Researcher: The target is a GntR family transcriptional regulator from Synergistales, possibly just one domain of it: MEKDRTPLREKVYNYLRSELAQGNLEPGRYIDMGSMAETLNISKTPLRDALILLESDGIVTIYPRRGIMVNPVTMDTIRDIYQIGAGLESVLMMSVFDYIAPVHINRMKDVINQAMNYFESDDFTYAYELNRMFHSVFHDLSKNVPLRKQLDDVYDRLFNFPARDFDSPEVKAEELGYWREHSTIVGLIEGGKKREVADFIRDIHWTLKEGYTRALHVLLPHEG

The starting design is a 63-residue minibinder: MTLEEYVEELEKMEKNAKEKEFFAFLIRYFVEAMKENKGEGTEEEYAKRLERFLEIVERRSRR

Co-folded model of the target and the binder:
Amino acid sequence: MEKDRTPLREKVYNYLRSELAQGNLEPGRYIDMGSMAETLNISKTPLRDALILLESDGIVTIYPRRGIMVNPVTMDTIRDIYQIGAGLESVLMMSVFDYIAPVHINRMKDVINQAMNYFESDDFTYAYELNRMFHSVFHDLSKNVPLRKQLDDVYDRLFNFPARDFDSPEVKAEELGYWREHSTIVGLIEGGKKREVADFIRDIHWTLKEGYTRALHVLLPHEG
Amino acid sequence: MTLEEYVEELEKMEKNAKEKEFFAFLIRYFVEAMKENKGEGTEEEYAKRLERFLEIVERRSRR
């Protein structure tokens, strides 16, 4: 390993997640930067740089001379992020559809097959990574670099939510449902159904499913 | 990090059969992606993606 794999941004992020989970922090309240720097045993300058990165990802808000605030994570926030992803990926699919060749279709199928092999043994360890690989097959066809970057940001925000790391049977069942939707996406592409696949991605695939909603009520910090 | 360095890292890992299978699939996936995108994507760009995925997998293996 040639580089530090735990940059200060991730250290600060993991600290905030741990303190929220333990009930030591409350979203929506100010946190003194000096107190945080002391607890983490680092100076304010590198801490501020890390917090600026977290602010750009929507995790915190920095208020000059007041401190920082951890942005609330709510069901509405998760649904809002899904709506952003739905719009961005639907537009991307419309723009790349005509460039999808049999080799890309076969790679999408290979990812589905690999994922289903793990899921058949009740192993969801790599579900998120495999999902990123599936979507990347057609994302990589886009020449719109800002669009691809915004989609990457959406996936990064979703990766860090607790719901994606669950062993809940309801979450596993919904994950299997999302992967059947991947097969539907491939079928629509094979059928030449450009508008239908874009609409399916926007209106069905990027929908937070009811089983996730119920599981999230148990696992999110208690906001109601 | 080069692809050869990633293969060496994989060989040194004390991983169960499923983890090794996933790393092999991941490497094959990115090798094929690089072959398809010779002149449009850079080896550096795909190598960065592979490095990120390996970091994620390693973190999950520890926790």

Where does it sit?

Modeller: Its second and third helices lie against a mostly helical target surface, where V111, Y118, Y126, L130, M133 and V137 are bordered by charged residues such as R107, E129, D140 and R148. Structures and binding effects here are all model predictions, so experiments could show otherwise. Each mutant is compared with the reference, the best design so far.

Researcher: What does Y29Q do? Binder Y29, in helix 2, rests on target V111, M133 and V137 and hydrogen-bonds to the M133 backbone.

Modeller: It is predicted to impair binding, and no reliable placement emerges. Glutamine probably cannot cover that hydrophobic patch as a ring does.

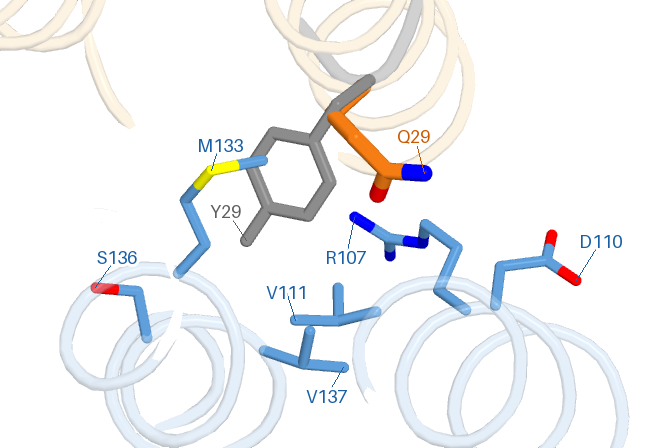
Y29Q near target V111, M133 and V137, with the old side chain gray, the new one orange and target residues blue. In every panel, a dashed line is a polar contact in that particular model; the discussion ignores those that don't recur across predictions.

Researcher: And E5R, K18V and R49K? E5, in helix 1, has no lasting contact. K18, in helix 2, engages target Y118, S121 and D123, while R49, in helix 3, pairs with target D140.

Modeller: Predicted binding is about unchanged, so the reference stays. K49 preserves the salt bridge, and V18 keeps only the packing on Y118. The polar contacts of K18 seem dispensable in this combination.

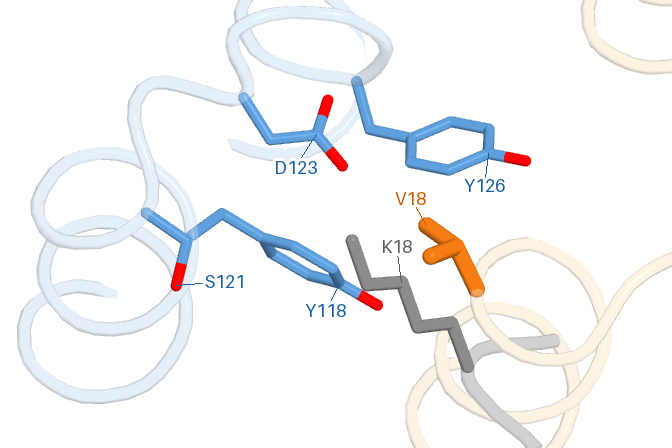
K18V beside target Y118, S121 and D123.

Researcher: What about E21D, E36R and R60K? In helix 2, E21 hydrogen-bonds to target Q114 and E36 pairs with target R107. R60, in helix 3, reaches target E129 and the T125 backbone.

Modeller: This mutant comes out behind in the prediction, with its position uncertain. R36 may repel R107, but either shortened side chain could also contribute.

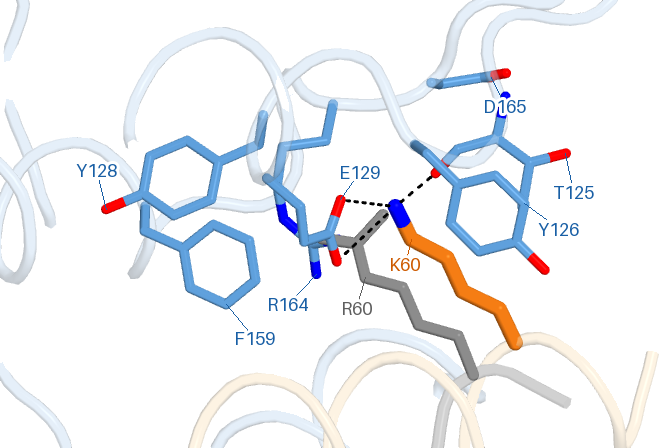
R60K near target T125, Y126 and E129.

Researcher: Does E55A matter? That helix 3 glutamate has no regular partner.

Modeller: It is predicted to be harmless, without bettering the reference. The binder shifts, A55 grazes target N14, and R49 gains a hydrogen bond to target S136 while a few other contacts lapse. The glutamate apparently adds little.

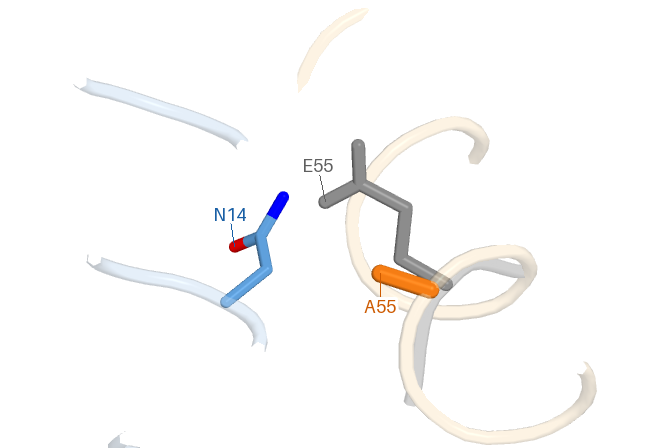
E55A near target N14, with the old binder overlaid on the new pose.

Researcher: N37, in helix 2, also lacks a consistent contact. What happens with N37F?

Modeller: The modelled interaction gets stronger, and this becomes the reference. F37 finds no steady partner either, but the binder repositions: E36 hydrogen-bonds to target H104, R52 trades target D156 for D152, and R60 meets target Y126. The benefit is presumably indirect.

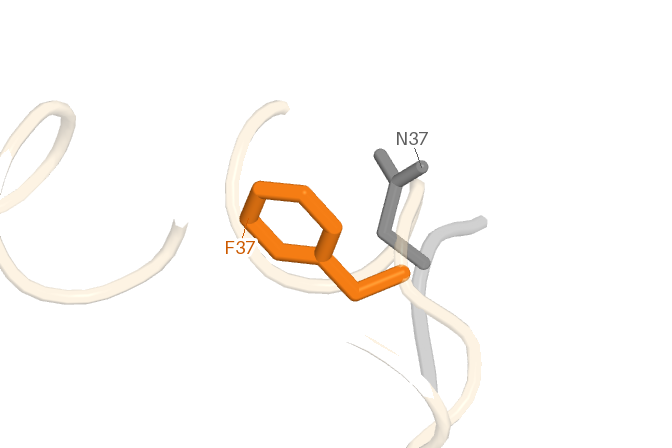
N37F, with the old binder overlaid on the new pose and no target residue close enough to draw.

Researcher: How about E45R with E51Q? Both are in helix 3, and neither holds a contact in this reference.

Modeller: The pair is predicted to improve binding and is carried forward. R45 forms salt bridges with target D140 and D152, despite target R148 nearby, while Q51 stays unengaged. The pose moves, settling F37 onto target D140 and L141 but separating K18 from target D123. Matching the acidic patch is a plausible reason, though neither change is isolated.

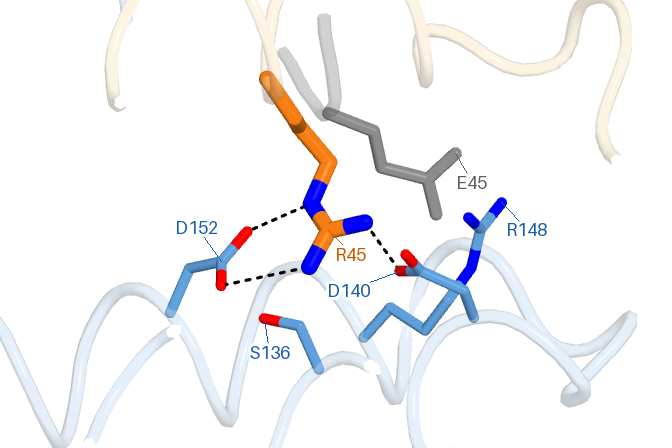
E45R among target D140, R148 and D152, with the old binder overlaid on the new pose.

Researcher: And Y29F? The tyrosine now lies against target R107, V111, M133 and V137, still bonding to the M133 backbone.

Modeller: The prediction is about level, so the reference stands. F29 loses the hydrogen bond but keeps all that packing. Taken with Y29Q, this suggests the ring matters more than the hydroxyl.

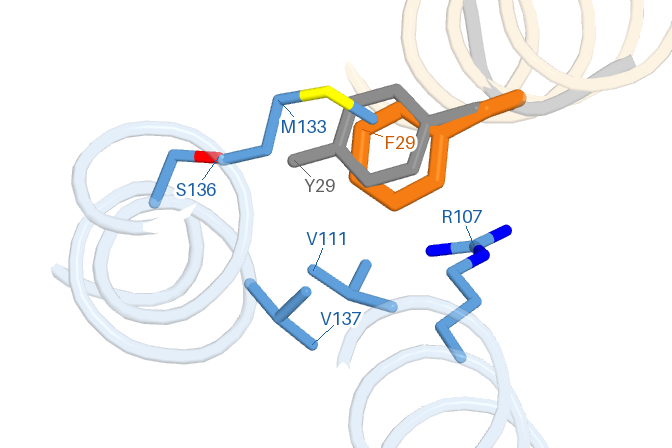
Y29F beside target R107, V111, M133 and V137.

Researcher: What of E55D with I56H, in helix 3? E55 is unengaged, and I56 leans on target Y126.

Modeller: Predicted binding is much weaker. The binder shifts, and neither new residue holds a contact. Aspartate's poor helix propensity or the lost packing could contribute, but this mutant cannot separate them.

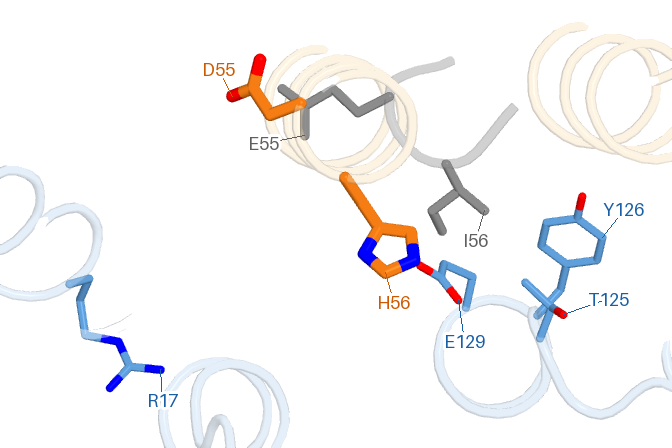
E55D and I56H near target R17, T125, Y126 and E129.

Researcher: Suppose E21D accompanies Y29F. E21 only brushes target Q114 here, and Y29 covers the patch around target M133.

Modeller: That is predicted to be very harmful, and no dependable pose results. Since Y29F alone is neutral, E21D is implicated. Such a slight contact hardly explains it; aspartate may unsettle helix 2.

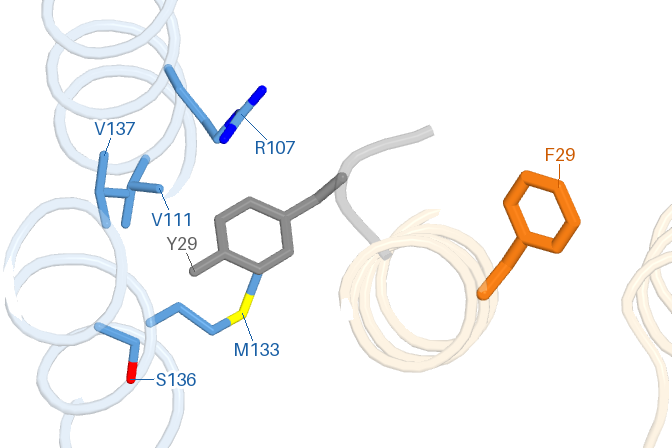
Y29F near target V111, M133 and V137, with the mutant overlaid on the earlier pose.

Researcher: And E21Q with F53W? E21 skims target Q114, while F53, in helix 3, nestles against target Y126, E129 and M133.

Modeller: The mutant comes out far behind in the prediction, with no trustworthy placement. Tryptophan may be too bulky there, although losing the charge at 21 could matter too.

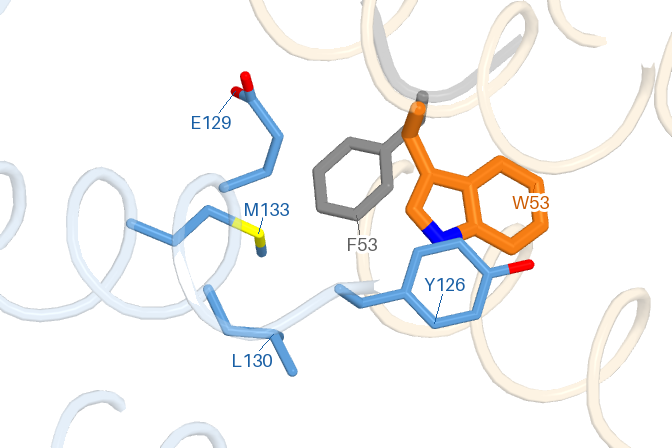
F53W near target Y126, E129 and M133, with the mutant overlaid on the earlier pose.

Researcher: What does Y29F do alongside S61L? Y29 sits on its hydrophobic patch, and S61, at the end of helix 3, has no stable contact.

Modeller: The modelled interaction gets much weaker. F29 packs as before and L61 finds no partner, but the binder moves, parting E36 from target H104 and F22 from target Q114. S61L looks responsible, for reasons the contacts leave unclear.

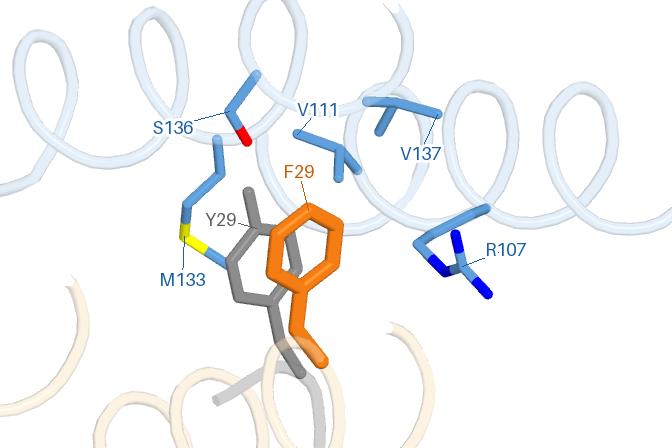
Y29F with target R107, V111, M133 and V137.

Researcher: How do Y29F, T42I and I56H fare? Y29 is on that same patch, T42 in helix 3 grazes target R148, and I56 rests on target Y126.

Modeller: Predicted binding is stronger, making this the reference. F29 keeps its packing, I42 lightly touches target D140, and H56 lies against target T125. K18 regains its salt bridge to target D123, and backbone hydrogen bonds from K18 and F22 to target Y118 return. No single change can be credited, but histidine can evidently fit at 56, which casts suspicion on E55D in the earlier pair.

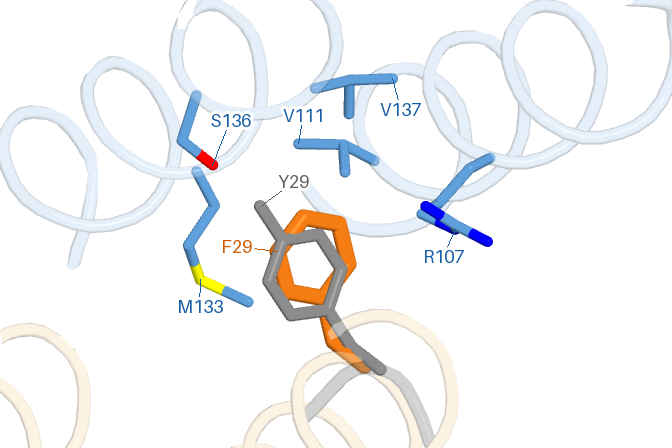
Y29F alongside target V111, M133 and V137.

Researcher: What about E40D and R49H? E40, in the loop before helix 3, pairs with target K143, and R49 now lies along target E129.

Modeller: They are predicted to impair binding severely. D40 gives up K143 for target V145 and a backbone hydrogen bond with R148, and H49 moves to target R132. The shorter side chains may simply fall short of their former partners.

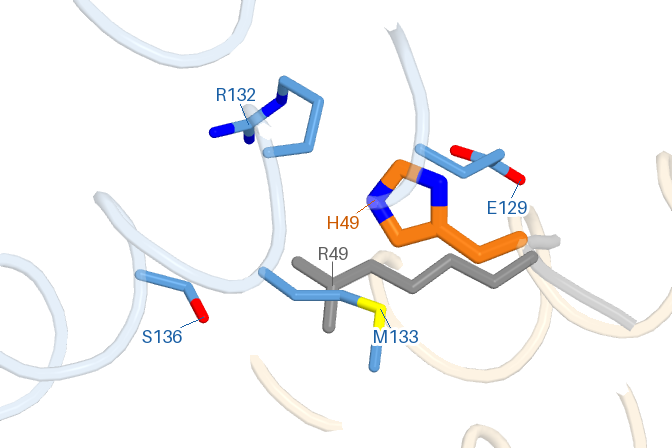
R49H near target E129, R132 and M133.

Researcher: And F25K, F53W and R59T? F25, in helix 2, contacts target D110, V111, Q114, L130 and M133. F53 touches target Y126, and R59, in helix 3, brushes target S18 and Q22.

Modeller: Predicted binding is far weaker, and the binder's position is unresolved. Burying lysine among hydrophobic residues is probably costly, but F53W also appears in an earlier losing mutant, so the blame is uncertain.

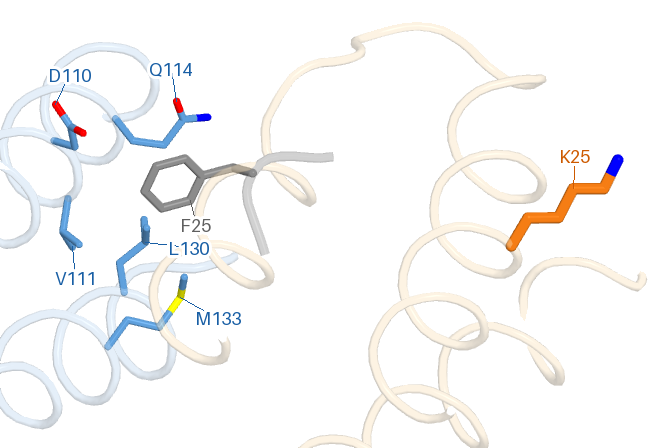
F25K near target V111, L130 and M133, with the mutant overlaid on the earlier pose.

Researcher: What happens with F37W and R49A? F37 rests on target D140 and L141, and R49 on target E129.

Modeller: The combination is predicted to be very harmful. W37 leaves L141 and only skims target D140, S142 and R148. A49 still meets E129, but R45 ends up near the like-charged target R132. A poorly seated larger ring and the lost charge at 49 may both count.

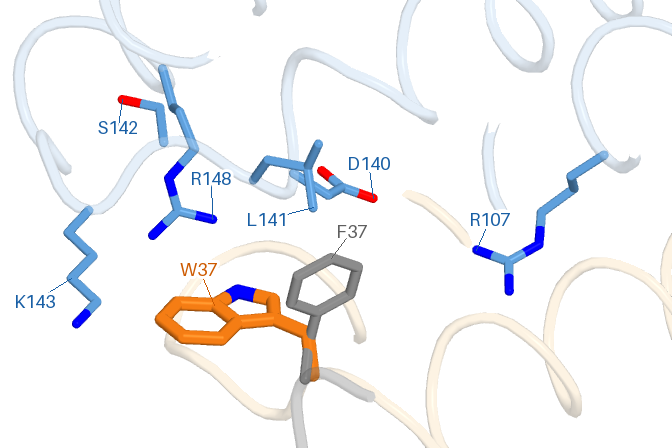
F37W near target D140, L141, S142 and R148.

Researcher: And G41Q, R49A and E55D? Loop residue G41 and E55 have no steady partners, while R49 lies against target E129.

Modeller: This comes out behind in the prediction. Q41 hydrogen-bonds to target R148 and D152, but A49 scarcely reaches E129, D55 stays unengaged, and K18 loses target D123. The new bonds may not repay the loss of a flexible glycine, though both other changes also occur in earlier losing mutants.

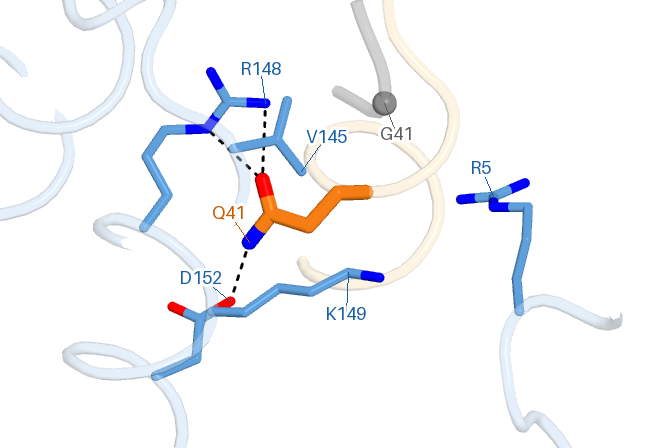
G41Q beside target R148, K149 and D152.

Researcher: Which design is best overall?

Modeller: The one carrying N37F, E45R, E51Q, Y29F, T42I and I56H. Its modelled interface is confident, and its predicted binding is much stronger than the start's: MTLEEYVEELEKMEKNAKEKEFFAFLIRFFVEAMKEFKGEGIEERYAKRLQRFLEHVERRSRR

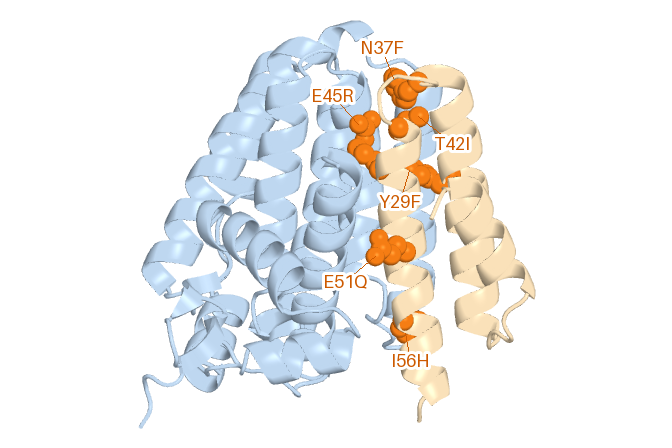
The final complex, with the target pale blue, the binder pale orange and side chains that differ from the start as orange spheres.

Researcher: What does this target want from a binder?

Modeller: The predictions favor a hydrophobic helix 2 face, with binder F22, F25, L26 and an aromatic ring at 29 covering target V111, Y118, L130, M133 and V137. Binder F37 extends that face to target L141, and F53 meets target Y126. Around it they favor complementary charges: binder E36 and E40 for target R107 and K143, and binder R45, K48 and R52 for target D140, D156 and E129, with a long basic residue at 49.

They argue against glutamine at 29, aspartate at 21 and leucine at 61. More tentatively, since these changes come only in groups, they disfavor lysine at 25, tryptophan at 37 or 53, and aspartate at 40 or 55.